The target was UPF0637 protein LSEI_1198 from Lacticaseibacillus paracasei: MVLFTLEDFAVFKATTLATRMHLIREQLDPKFAEAATVIVPLLQTDQQQAIYSHIAKHQRRYRNPPPNTWVAFSTSSRGYKMVPHLALGFWDDRLFLWLSVLRESKPASRVLTGITAMATTLPGKWQVAGEHTDKAMLPLTSANLATVGARFQTIKKAEFLLGKVYLADDPIWADPVRLWQDIQQRVVALKPMFDQLVQNV

The starting binder was a 117-residue nanobody: QLQLVESGGGLVQAGGSMRLSCAASGSIAGYIMGWHRQAPGKQRELVAAIGSSEELYDDSVKGRFTISRDNTKNTVYLQMNSLKVEDTAVYYCARYGNAYVFGKTYWGQGTQVTVSS

Structure prediction before any mutation:
């Protein structure tokens, strides 16, 4: 059982690249690997293509410590940025679960067929965002989905993210077991859209 | 060190109501606060938690219990309505850490709630 806790945010208190990378690799990456053993089978159900997990390595960081870290899930054994993917990760103030189409995997049409309709049927609270390197996000509503979608169509490098963000002040952090169960439930809820995105690429 | 002191427990008949209070010796603003309970022979379990603007309830108490906070008094409350015998437990108040000041969870000493049939 994977237990993400408020103590996991402590890795971001390290101010140097070397120390933060050591803590990420010691404290977070093992939890991401364990989470992948559960999430990969959930995504693999009825998926014709194999699902791979990719833990962020931050190898291009030479001076500045990384502000975030994650594990991504995709149909490509070589990586995740060039295809639609699911990402589970941390910033210094949140845990996120994003279904993502980054600029590297954006279709030439700039249209994500079927995704808007599926997103409007999701129960409960969700978020949308237009840039994976920015903390900015909006509640999933029809109006906000239309705003993010319109930007995705009109701005060449705009991205599409839909998922759940657990801010560090979310009461769910009082119960790490419940948090992990909610993450799994949300992966299952996102799977139809994940499959649709994979099919359309 | 932060101290948390629960009060308001006691004996109540099934169907009755009770209000628990948790007084903190320091600030609770910006922290997640919660109530847990432990029945005889069982593990401590979450009852309710409150962040800055949102609340979370265990399914067993949803609709019957209400958590609230008064940050100016450094106090957290648990209003318990429609009490059942299975609500009998020691109730513990907790203050959790946060992303900016991570640290240990602080627990109160607990207050007994006994629901008689």
């Amino acid at each position: 059982m994977v237990l993400f806790t408020l103590e996991d945010f402590a890795v971001f208190k390290a101010t140097t690249l070397a120390t933060r990378m050591h803590l990420i690799r010691e404290q977070l990456d093992p939890k991401f690997a364990e989470a992948a053993t559960v999430i990969v089978p959930l995504l693999q159900t009825d998926q014709q293509q194999a699902i791979y997990s990719h833990i962020a390595k931050h190898q291009r960081r030479y001076r500045n410590p990384p502000p975030n870290t994650w594990v991504a899930f995709s149909t490509s054994s070589r990586g995740y940025k060039m295809v639609p993917h699911l990402a589970l990760g941390f910033w210094d103030d949140r845990l996120f679960l994003w279904l993502s189409v980054l600029r590297e995997s954006k279709p030439a049409s700039r249209v994500l067929t079927g995704i808007t309709a599926m997103a409007t049927t999701l129960p409960g609270k969700w978020q949308v965002a237009g840039e994976h390197t920015d903390k900015a996000m909006l509640p999933l509503t029809s109006a906000n989905l239309a705003t993010v979608g319109a930007r995705f169509q009109t701005i060449k490098k705009a991205e599409f993210l839909l998922g759940k963000v657990y801010l560090a002040d979310d009461p769910i952090w009082a119960d790490p077991v419940r948090l992990w169960q909610d993450i799994q439930q949300r992966v299952v809820a996102l799977k139809p859209m994940f499959d649709q995105l994979v099919q359309n690429v | 060190q932060l101290q948390l002191v629960e009060s308001g427990g006691g004996l109540v008949q099934a169907g009755g109501s009770m209000r628990l209070s948790c007084a903190a010796s320091g600030s609770i603003a910006g922290y997640i606060m919660g109530w847990h309970r432990q029945a005889p022979g069982k593990q401590r379990e979450l009852v309710a938690a409150i962040g800055s603007s949102e609340e979370l309830y265990d399914d067993s108490v949803k609709g019957r219990f209400t958590i609230s906070r008064d940050n100016t008094k450094n106090t957290v409350y648990l209003q318990m309505n429609s009490l059942k015998v299975e609500d009998t437990a020691v109730y513990y108040c907790a203050r959790y850490g946060n992303a900016y000041v991570f640290g240990k969870t602080y627990w109160g000493q607990g207050t007994q709630v006994t629901v008689s049939s």

Numbering is sequential along each chain, with no antibody scheme. On the target, the site joined a helical patch from L6 to K13 with an acidic loop (D169, D170) and the mostly helical stretch from P171 to R178. The binder's CDR1 and CDR2 surrounded P171, while CDR3 reached toward K13. All structures and effects on binding here were computed, not measured.

## Design 1: two glycines

The swaps G51->H/G97->Y replaced glycines that grazed target D169 and P171, and target L6, respectively. Afterward, the binder likely bound far more loosely. H51 hydrogen-bonded to the target's D169 backbone and Y97 lay against L6 and E7, but binder A49, S52 and E54 lost contacts with target P171, D169 and K125. The added bulk may have unseated CDR2.

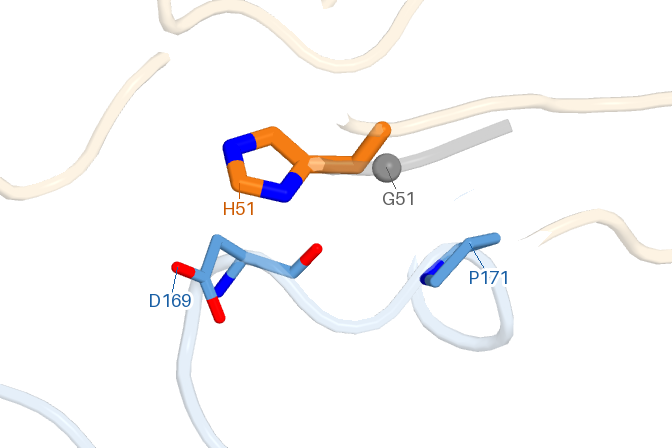
G51->H is shown with the old residue gray, the new one orange and target D169 and P171 blue. Each close-up shows one of several predicted models, with close polar atoms joined by dashes; some don't hold up in repeat predictions, and the text doesn't count them.

## Design 2: a swap in each CDR

In A29->S/E55->T/A99->V, A29 had no steady contact, E55 brushed target P171 and A99 rested on target F9. These swaps appeared to leave modeled binding unaffected. V99 kept F9 and also reached target A168, apparently too small a gain to matter.

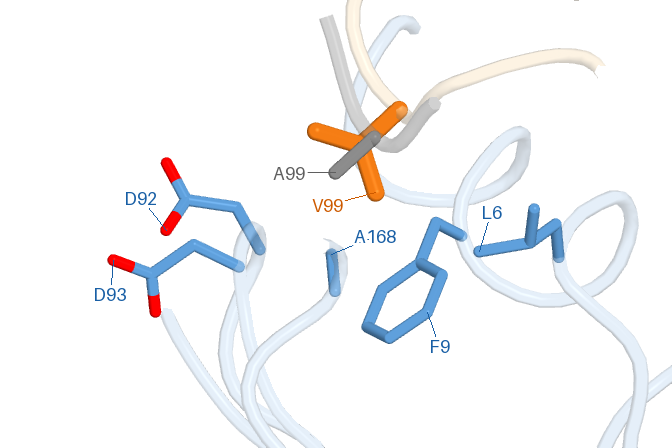
A99->V is shown near target F9, D93 and A168.

## Design 3: positions 50 and 56

I50->Y/L56->V changed an isoleucine that skimmed target P171 and a leucine nestled against target P171, I172 and R178. The predicted result was a large loss of binding. No reliable pose emerged, but valine may have been too short, or tyrosine may have distorted CDR2.

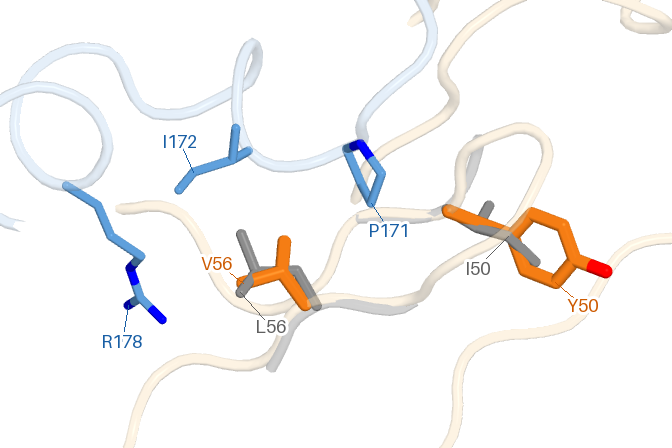
I50->Y/L56->V is shown with target P171, I172 and R178.

## Design 4: positions 32 and 55

Before I32->Y/E55->I, I32 covered target D169, D170 and P171, while E55 only grazed P171. With these swaps, the binder likely ranked far below the running best. Its placement was uncertain, though the space around I32 plausibly could not take an aromatic ring.

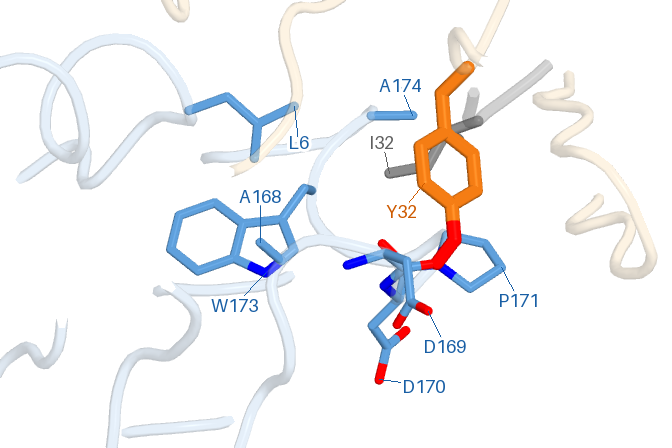
I32->Y is shown beside target D169, D170 and P171.

## Design 5: changing charges

I32->R/E54->M/D58->E altered the same isoleucine and the acids paired with target K125 and R178. After this, the binder likely bound much more weakly, again without a dependable pose. Arginine might seem suited to an acidic loop, but lost packing or disrupted salt bridges could have outweighed any attraction.

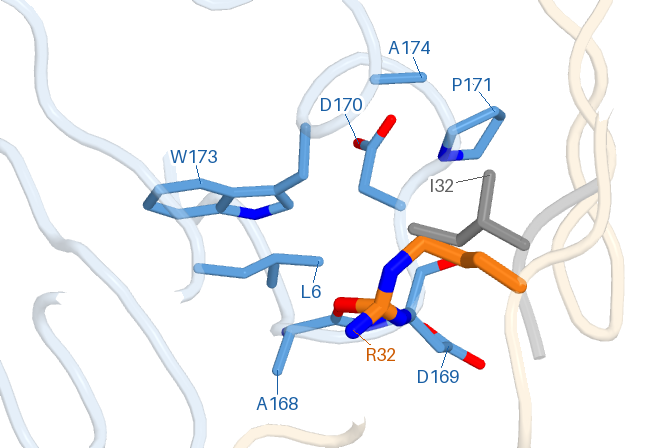
I32->R is shown beside target D169, D170 and P171.

## Design 6: positions 55 and 101

E55->T/V101->D involved a glutamate at the fringe of target P171 and a valine with no steady partner. In the model, the pair appeared to enhance binding, and this became the running best. Neither new residue gained a contact, but binder F102 now reached target L6. Since T55 had appeared in a neutral design, D101 may have helped by reshaping CDR3, though it was never tried alone.

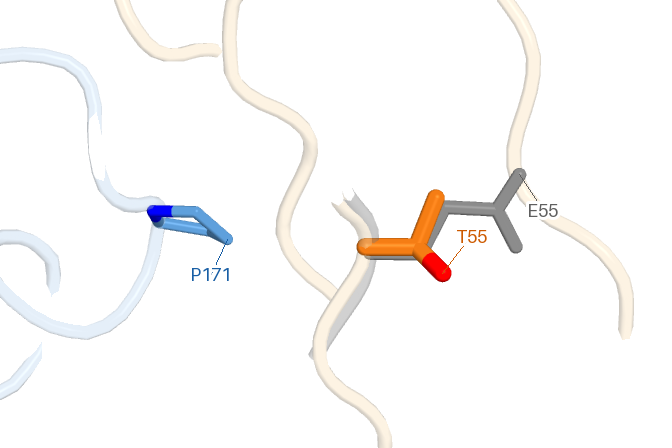
E55->T is shown next to target P171.

## Design 7: positions 54 and 102

Before E54->D/F102->P, E54 paired with target K125 and touched P171, while F102 spanned target L6, E7, A10 and K13. The predicted result was a slight improvement, and both swaps were carried forward. D54 kept only P171, and P102 only A10 and K13. The reduced contacts did not explain the gain, although proline might have stiffened the loop.

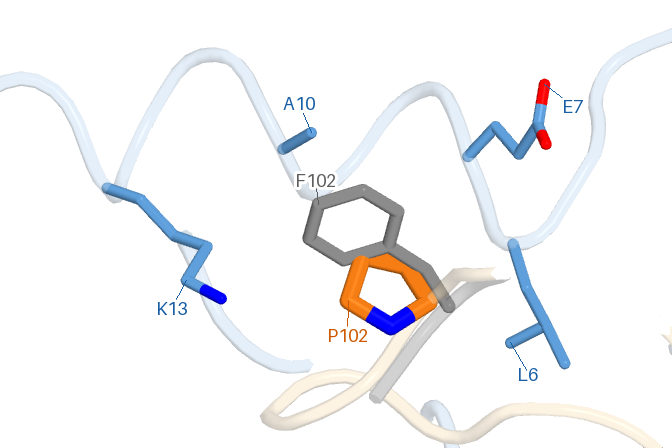
F102->P is shown against target L6, E7, A10 and K13.

## Design 8: smaller CDR3 side chains

N98->G/Y100->A trimmed an asparagine brushing target L6 and a tyrosine whose backbone hydrogen-bonded to target K13. The binder likely ranked alongside the running best. A100 kept that bond, suggesting the ring was dispensable. Target R178 traded its salt bridge with binder D58 for a hydrogen bond to the Y57 backbone.

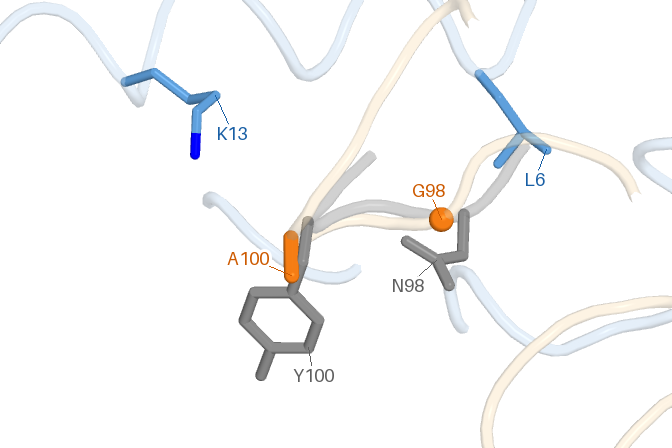
N98->G/Y100->A is shown with target L6 and K13.

## Design 9: positions 54, 56 and 100

D54->M/L56->Q/Y100->E changed two residues on target P171, with L56 also touching I172 and R178, plus the backbone partner of target K13. Afterward, the binder likely held on far more loosely. Those contacts persisted and M54 added target D170, but binder D58 lost its salt bridge and binder K62 approached the similarly positive R178. That repulsion, or polar glutamine on a hydrophobic patch, could explain the drop.

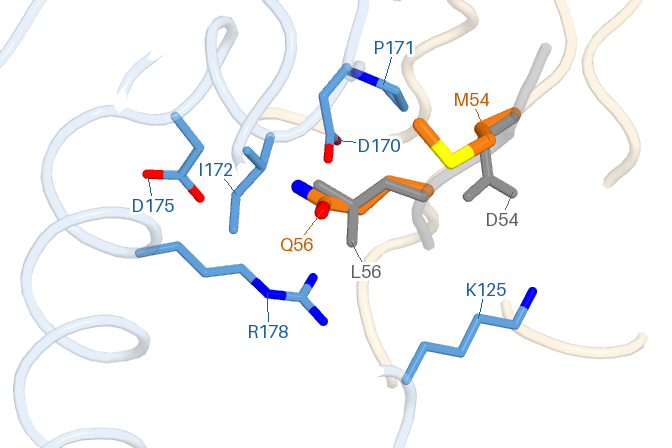
D54->M/L56->Q is shown around target D170, P171, I172 and R178.

## Design 10: three CDR3 neighbors

N98->G/A99->V/Y100->A replaced residues near target L6, F9 and K13, respectively. Modeled binding appeared unchanged. V99 shifted to target D93, G98 had no steady contact and A100 merely grazed K13, suggesting this stretch could rearrange at little cost.

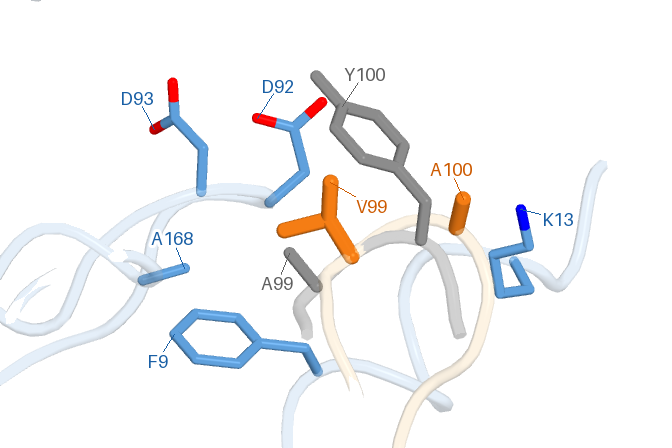
A99->V/Y100->A is shown near target F9, K13 and D93.

## Design 11: two alanines

A29->S/A99->V revisited the alanine without a partner and the one on target F9. The prediction was no change in binding. S29 remained free and V99 stayed on F9, so valine probably just did alanine's job.

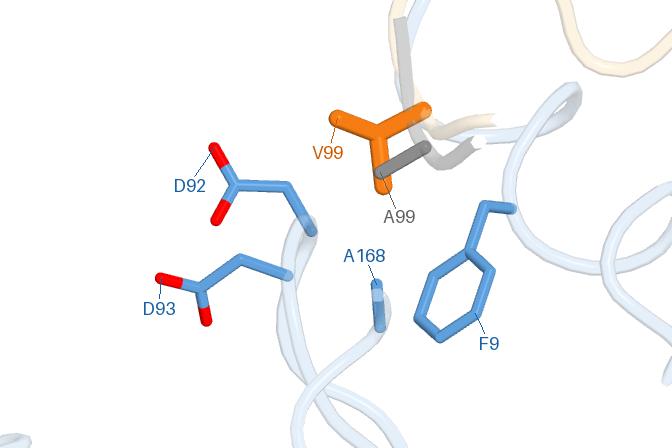
A99->V is shown with target F9, D92, D93 and A168.

## Design 12: along CDR3

In A99->V/D101->S/K104->P, only A99 had a steady contact, with target F9. This binder likely ranked below the running best. V99 kept F9, S101 had no partner and P104 brushed target E7. Valine had been tolerated before, so suspicion fell on losing D101 or constraining the backbone at 104.

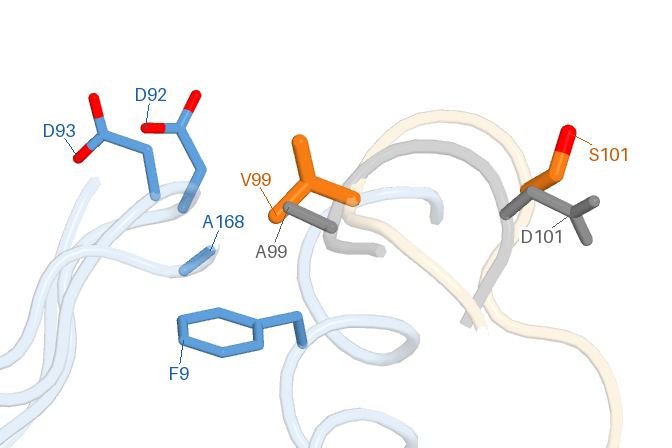
A99->V/D101->S is shown with target F9, D92, D93 and A168.

## Design 13: revisiting 54 and 102

D54->E/N98->S/P102->F changed residues touching target P171, L6 (faintly), and A10 and K13, respectively. Afterward, the binder likely bound as before. E54 regained target K125, and F102 spread over target L6, E7, F9, A10 and K13. However, binder I32, L46 and A99 lost packing, perhaps canceling those gains.

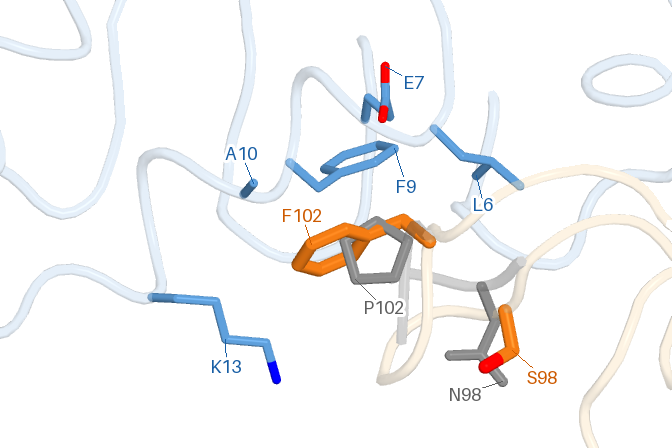
N98->S/P102->F is shown along target L6, E7, F9, A10 and K13.

## Design 14: positions 29 and 98

A29->S/N98->G involved only one faint contact, between N98 and target L6. The swaps appeared to preserve modeled binding. Neither new residue engaged the target, while binder A99 traded target F9 for a backbone bond to K13, and target R178 again switched from binder D58 to Y57. These exchanges probably balanced out.

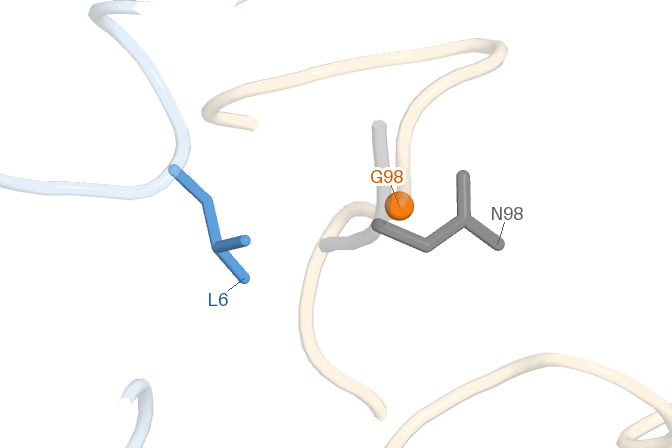
N98->G is shown near target L6.

## Design 15: positions 98, 99 and 105

Before N98->G/A99->V/T105->I, N98 skimmed target L6, A99 lay on target F9 and T105 had no steady partner. The predicted result was improved binding, making this the running best. G98 and I105 lacked steady contacts, and V99 only grazed target K13. Binder L46 and Y57 engaged target A174 and R178, but had also done so in the neutral G98 designs. I105 was the new ingredient and may have supported the loop, though no design isolated it.

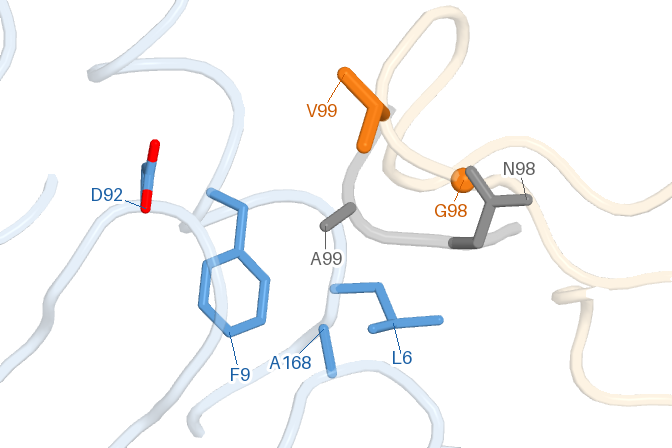
N98->G/A99->V is shown with target L6, F9, D92 and A168.

## Design 16: positions 53 and 104

S53->G/K104->P changed two residues without steady target contacts. With them, the binder likely fell below the running best. P104 again brushed target E7. Despite new contacts elsewhere, binder Y100 and P102 let go of target K13, and binder A49 left P171. Both designs containing P104 fared worse, hinting that proline there distorted CDR3.

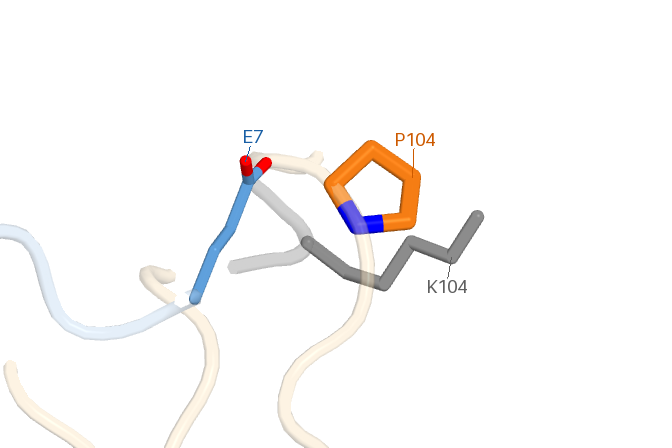
K104->P is shown near target E7.

## Design 17: positions 56 and 102

L56->W/P102->K replaced the leucine on target P171 and R178 and the proline on target A10 and K13. Afterward, the binder likely bound far more loosely, and no trustworthy pose emerged. Tryptophan may have been too bulky, or lysine may have repelled K13.

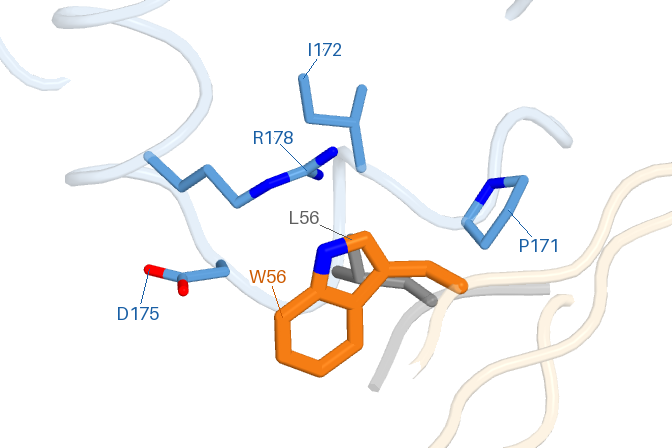
L56->W is shown with target P171, I172, D175 and R178.

The overall best was design 15, predicted to bind far better than the start: QLQLVESGGGLVQAGGSMRLSCAASGSIAGYIMGWHRQAPGKQRELVAAIGSSDTLYDDSVKGRFTISRDNTKNTVYLQMNSLKVEDTAVYYCARYGGVYDPGKIYWGQGTQVTVSS

It carried E54->D/E55->T/N98->G/A99->V/V101->D/F102->P/T105->I. In its confidently modeled interface, binder D54 did form a salt bridge with target K125, and binder D59 formed one with target R178.

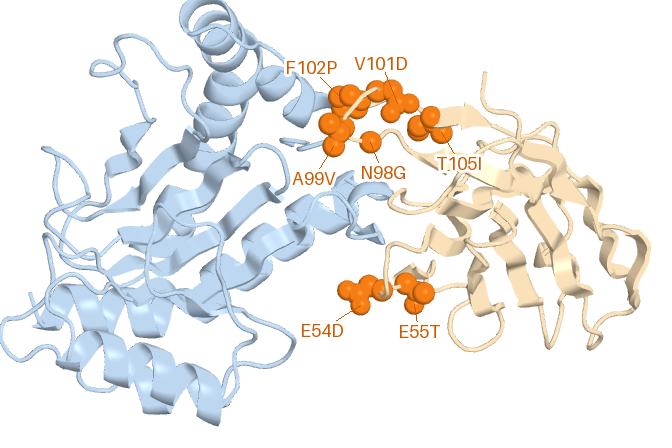
The final complex is shown with the target pale blue, the binder pale orange and the changed side chains as orange spheres.

For this target, the predictions favored compact aliphatic side chains at binder positions 32, 49 and 56 around target P171. Around that core, they favored S52 bonding to target D169, an acid at 54 near target K125, and the Y57 backbone plus a nearby acid meeting target R178. In CDR3, Y96 covered target L6 and A174, position 100 offered its backbone to target K13, and proline or phenylalanine suited 102. The clearer gains came with swaps at the edge of the interface or outside it.

Although the swaps came in groups, the predictions argued against added bulk at binder 32, 50, 51 and 97, replacing L56, methionine at 54, lysine at 102 and proline at 104.